# Designing a minibinder for a Streptomyces tetratricopeptide repeat protein

Our target was a tetratricopeptide repeat protein from Streptomyces, or possibly a single domain of it. The site was a largely helical surface near the beginning of the chain, where a hydrophobic patch lay between charged residues.

Here is the target: MLSAPHMDGDRDHPDRACALVRYSHLLHDQGNTEAALTEVKNAIRIYTEKYGSQHPYVAEARYRRALIRKGSASGGRPPRWREDLVTAREIYLRVHPQDHPLIRRIEEELGDDPGPAPGGSPDERHP

And here is the starting design, an 80-residue minibinder: SREEEIEREIVAILLPPARRMLDLAVEYMDKEGQMAFVKAFLEIFDQPTPKATREFIEEIFERFGPSVAEAVREKRAAQQ

This is the structural model for those sequences.
Amino acid sequence: MLSAPHMDGDRDHPDRACALVRYSHLLHDQGNTEAALTEVKNAIRIYTEKYGSQHPYVAEARYRRALIRKGSASGGRPPRWREDLVTAREIYLRVHPQDHPLIRRIEEELGDDPGPAPGGSPDERHP
Amino acid sequence: SREEEIEREIVAILLPPARRMLDLAVEYMDKEGQMAFVKAFLEIFDQPTPKATREFIEEIFERFGPSVAEAVREKRAAQQ
């Protein structure tokens, strides 16, 4: 019988990755930006290994890393946070229409105005 | 021990909705509470001791009480 110990510290569990994304933003809010980047990098690695690089969870984690990188950027070029946002947008476009609220948020962060979304109005239902 | 088995079962029931629970923590807790909750959650994966499991369960019941108790009962009944 192979009854394993109840919890062997499964550091590659996708629920851990979900918590690491949120932990990274809390660390960043405290001024611990380098620690924040380490934790979100781990979340991206876990999600990529589990689900593949084109999965919406990877897109979410890259979007969150972009917010941390953008908040701490001093203006270097090309900014790595733009690469994260572009990648997240490409992933979301495979499963969402162009006017989806997540895609609009990404485009607002990029500062590029791709024109009005189909349907004409922002989503007024906020989280 | 029997308590440890029950605690592991409760955690196993609760982990699949982890994204929803983490989102609720953000909605209902201040930043210090969010930090404490997230650290307790991560401890389950980083140092999975009975103490870490108990602390996570306590944090869940402290923050979400009757709703969690009801969800655990419903999910356990469905697994039997």

Every structure and binding effect I'll describe was computed, not measured.

The binder laid its second helix across the target's Ala19, Leu20, Tyr23 and Leu26, while its first helix reached the target's Asp15, Cys18 and Arg22. A script picked the mutations, making each in the best design so far, which I'll call the baseline.

## The binding helices and their surroundings

Let's begin with R2K, at the start of the binder's first helix, where Arg2 had no lasting contact with the target. The variant was predicted to bind about as avidly as the baseline, so the starting design stayed. Lysine found no partner either, as we might expect of a conservative swap away from the interface.

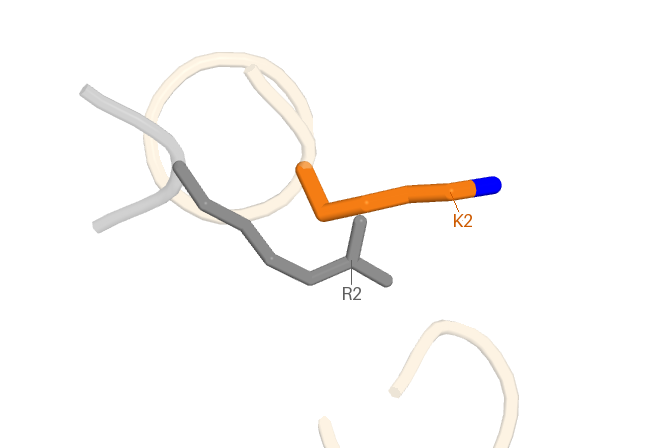
R2K, with the old side chain in gray and the new in orange; target residues, blue in these close-ups, are too distant to appear here. Dashes in these pictures mark polar contacts in a single prediction; only those that persist from model to model count as bonds in the text.

K39E reversed a charge in the second helix, where the binder's Lys39 rested against the target's Tyr23. By prediction, this made for a far worse binder. No reliable bound arrangement emerged. Perhaps lysine's long hydrocarbon stem and positive tip suited the aromatic ring in a way that a shorter, acidic side chain could not.

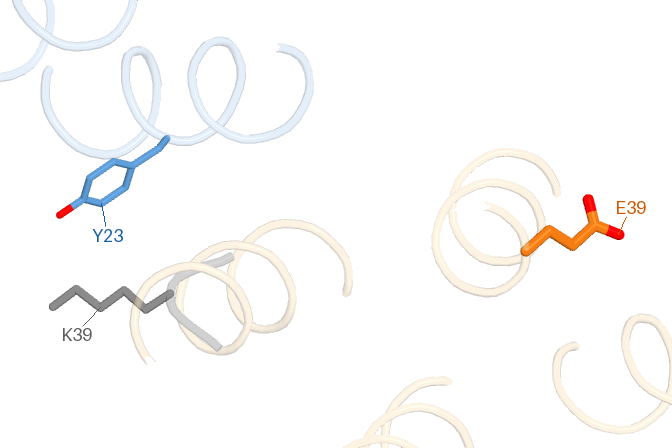
K39E, overlaid on the baseline pose beside the target's Tyr23.

Q34A shortened the binder's Gln34, a second-helix residue that touched the target's Leu26. Set against the baseline, its computed binding was judged better, and it became the new baseline. Alanine still met Leu26, but the binder shifted. Its Met35 now reached the target's Leu27 and Gln30, and its Leu42 reached Arg16. Meanwhile, its Arg19 lost a hydrogen bond to the target's Tyr47 and contact with Tyr57, and its Leu22 left Cys18. A small nonpolar side chain probably let the helix settle more comfortably against the leucine.

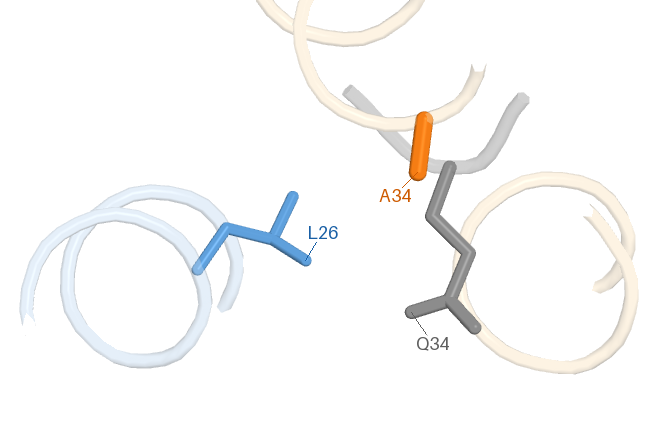
Q34A beside the target's Leu26.

With Q34A carried forward, I44K put a charge at the binder's Ile44, late in the second helix and without a regular target partner. We could expect this variant to bind about as avidly as the baseline. Lysine stayed unengaged too, which likely explained the tolerance. Nearby, the binder's Phe41 gained contact with the target's Asp15, while its Leu42 lost Arg16.

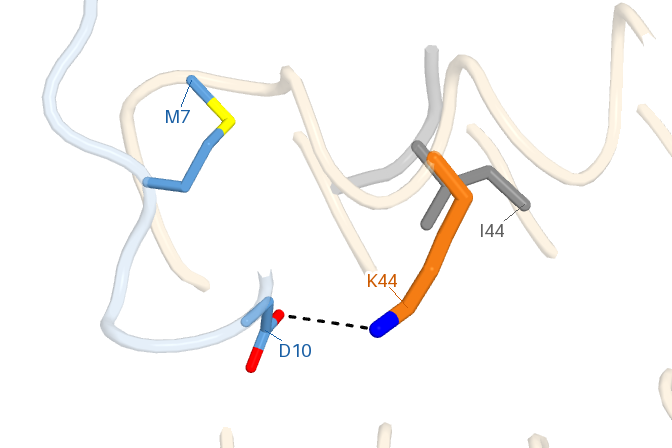
I44K with the target's Met7 and Asp10.

K39V took us back to the binder's lysine against the target's Tyr23. In the model, valine made for a much worse binder, and the complex could not be placed with confidence. Since a neutral replacement fared as poorly as an acidic one, negative charge alone seemed an insufficient explanation. Lysine's reach, its positive charge, or both probably mattered.

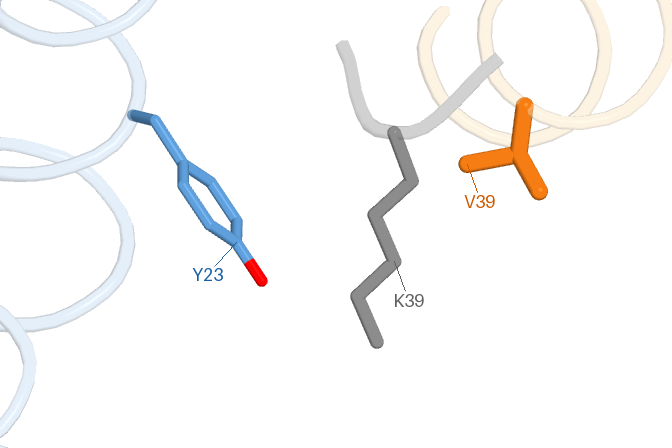
K39V, overlaid on the baseline pose with the target's Tyr23.

L42N changed the binder's Leu42, which sat on the second helix among the target's Arg16, Ala19, Leu20 and Tyr23. Its predicted binding was judged far worse than the baseline's. The binder took up a different position, with asparagine touching Ala19 and forming a backbone hydrogen bond with the target's Arg22. A polar amide presumably could not replace leucine in that largely hydrophobic patch.

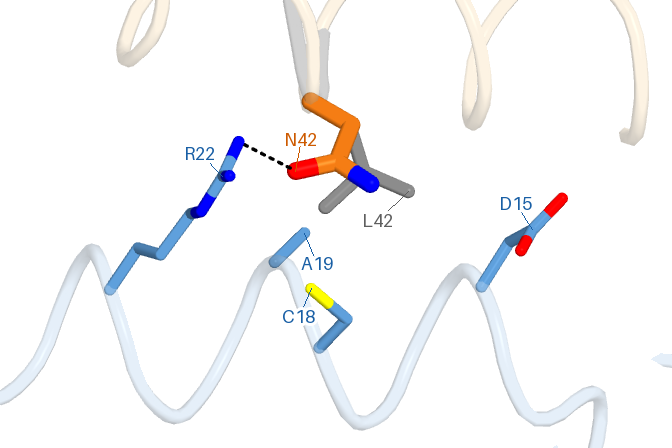
L42N, with the old binder overlaid on the new pose, near the target's Asp15, Cys18, Ala19 and Arg22.

P17Q replaced the binder's Pro17, which lay within the first helix and made no consistent target contact. This variant was expected to bind more avidly than the baseline, and it took over that role. Glutamine did not engage the target either. However, the binder's Leu15 now met the target's His13, and its Arg19 and Phe41 met Asp15, while its Met35 lost Gln30 and its Leu42 lost Arg16. Proline interrupts helical hydrogen bonding, so removing it may have helped the helix present its other side chains.

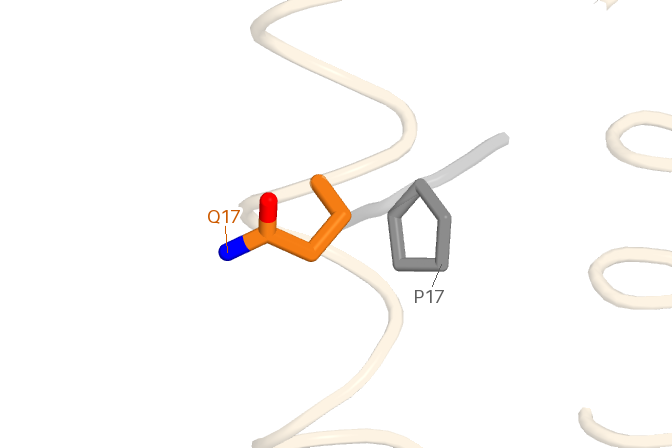
P17Q, with no target residue near enough to draw.

## The rim of the interface

Our baseline now carried P17Q/Q34A. E32K reversed the charge of the binder's Glu32, early in the second helix and free of persistent target contact. That made for an essentially unchanged binder in the prediction. Lysine also remained free, suggesting that charge mattered little here.

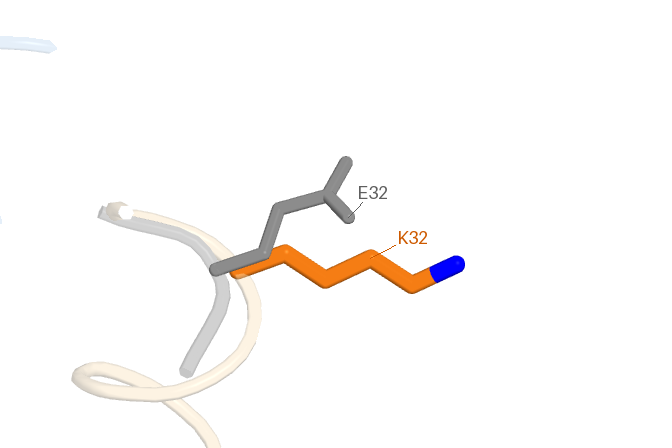
E32K, with no target residue close enough to show.

P48N altered the loop after the second helix, where the binder's Pro48 just grazed the target's His6. Compared with the baseline, its modelled binding was judged far worse. No dependable complex was found, and so faint an original contact did not explain the loss.

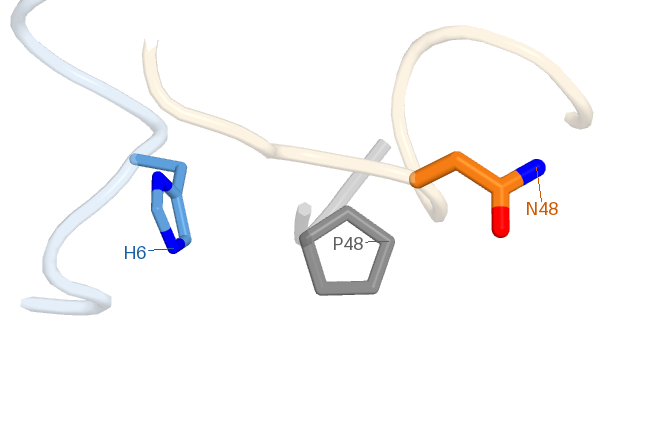
P48N, overlaid on the baseline pose near the target's His6.

T53H moved us to the third helix, where the binder's Thr53 had no settled contact with the target. The variant was predicted to bind about as avidly as the baseline. Histidine only brushed the target's Asp10, apparently too lightly to matter.

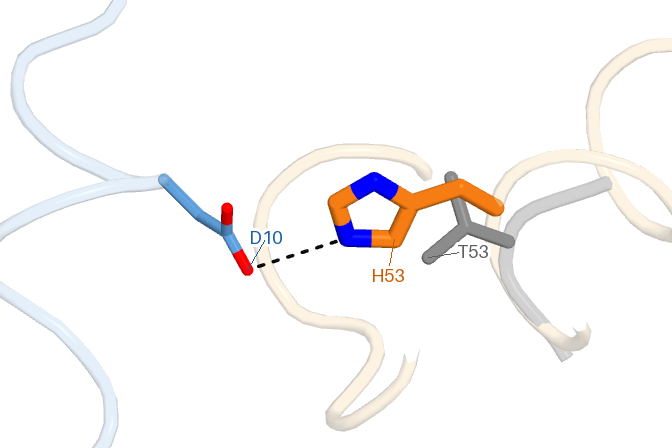
T53H near the target's Asp10.

L15A trimmed the binder's Leu15, the first-helix residue leaning on the target's His13. This made for much the same predicted binding, and the baseline stood. Alanine met the target's Met7 instead, as did the binder's Val11, Ile44 and Phe45. Those new contacts may have offset the one lost.

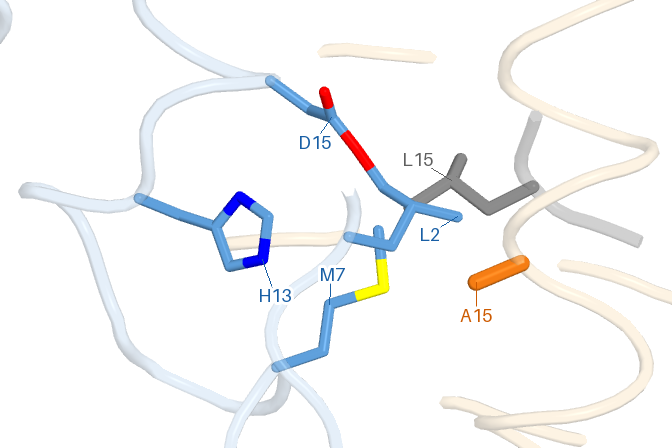
L15A among the target's Leu2, Met7, His13 and Asp15.

## Around the target's Asp15 and Ala19

L22E introduced an acid where the binder's Leu22, on the first helix, lay against the target's Ala19. Its computed binding was judged far below the baseline's. Glutamate formed a salt bridge with the target's Arg22, but the binder shifted: its Arg19 lost packing against Cys18, its Val26 against Arg22, and its Lys31 against Asp29. The new charge pair apparently could not repay the lost packing.

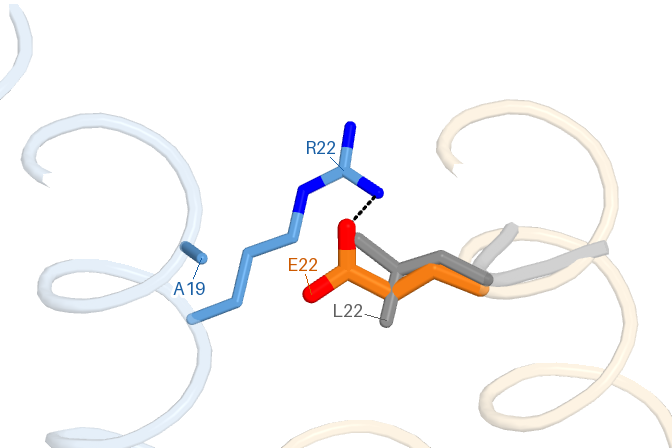
L22E, with the old binder overlaid on the new pose, beside the target's Ala19 and Arg22.

F45E replaced the binder's Phe45, whose ring nestled among the target's Asp10, His13, Asp15 and Arg16 near the end of the second helix. The variant was expected to bind far less avidly than the baseline, and it had no convincing placement. Glutamate likely cost a broad packing surface while bringing negative charge close to the aspartates.

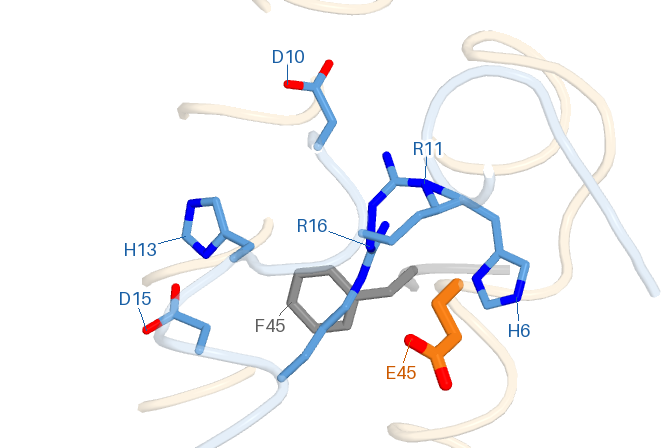
F45E with the target's His6, Asp10, Arg11, His13, Asp15 and Arg16.

## The binder's loop and its flanks

P48S revisited the binder's loop proline that skimmed the target's His6. Serine made for a roughly unchanged binder by prediction, and was not kept. It had no stable target contact, though the binder's Leu22 picked up the target's Arg22. So proline itself seemed dispensable, and why asparagine fared so differently remained unclear.

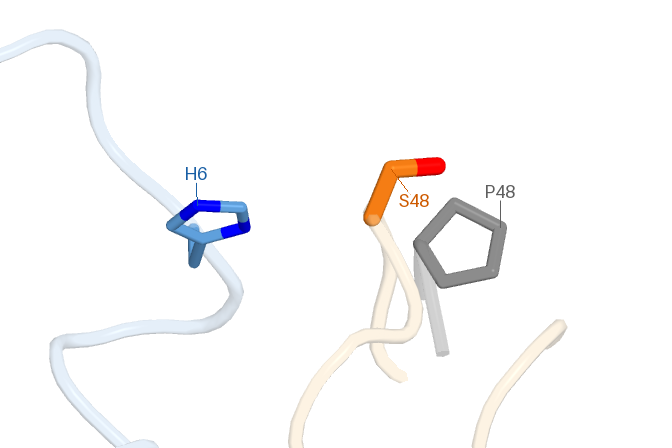
P48S near the target's His6.

P50F placed a large ring at the binder's Pro50, a third-helix residue with no sustained target contact. Against the baseline, its predicted binding was judged far worse. There was no trustworthy complex, and the contacts offered no explanation. Proline often suits the first turn of a helix, so the local structure may have suffered.

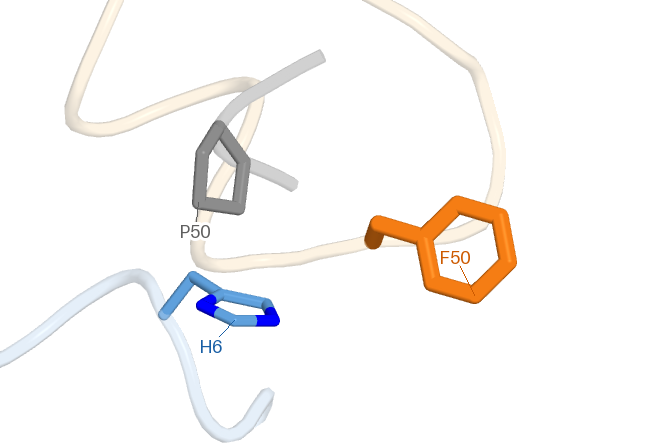
P50F, overlaid on the baseline pose near the target's His6.

F45D put a short acid in place of the binder's Phe45, amid the target's Asp10, His13, Asp15 and Arg16. This variant was predicted to bind much less avidly than the baseline. As with glutamate, no reliable arrangement emerged, again suggesting lost packing, charge repulsion, or both.

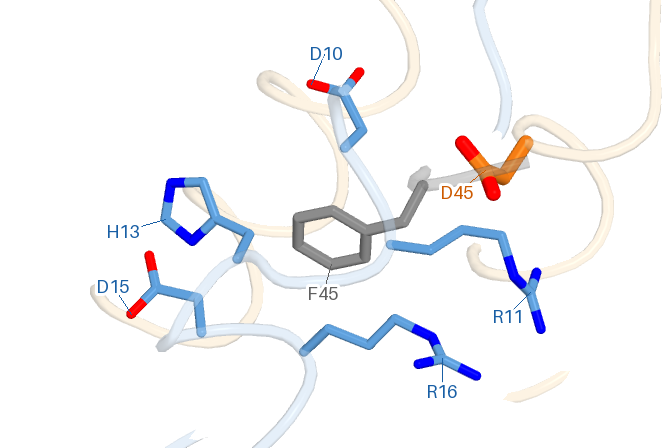
F45D, overlaid on the baseline pose with the target's Asp10, Arg11, His13, Asp15 and Arg16.

## The interface as a whole

The best design was P17Q/Q34A, with a confidently modelled interface and far better predicted binding than the start.

Here is its sequence: SREEEIEREIVAILLPQARRMLDLAVEYMDKEGAMAFVKAFLEIFDQPTPKATREFIEEIFERFGPSVAEAVREKRAAQQ

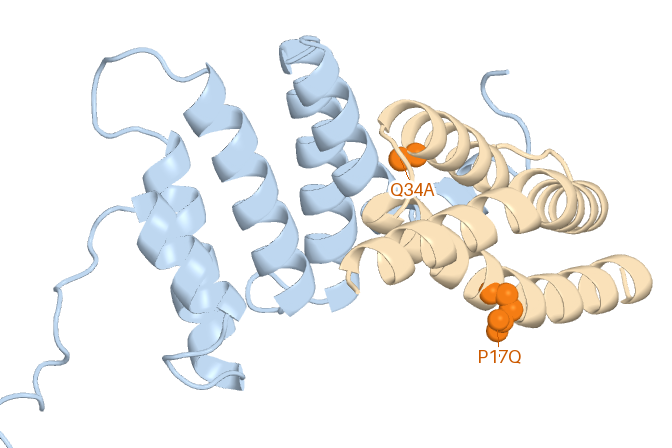
The final complex, with the target in pale blue, the binder in pale orange and the side chains changed by P17Q/Q34A as orange spheres.

So what did this target want? The predictions favored a second helix carrying a small alanine at 34 against the target's Leu26, a long, positive lysine at 39 against Tyr23, a hydrophobic leucine at 42 over Ala19, Leu20 and Tyr23, and an aromatic ring at 45 beside His13. On the first helix, they favored nonpolar leucine at 22, and glutamine over proline at 17. The binder's Met35 and Val38 added packing, and its Lys31 and Asp46 formed salt bridges with the target's Asp29 and Arg11, though none of these was varied.

The predictions argued against acids at binder positions 22, 39 and 45, valine at 39, asparagine at 42 or 48, and phenylalanine at 50. Above all, they favored preserving the close packing of both helices, even when a new salt bridge or hydrogen bond was on offer.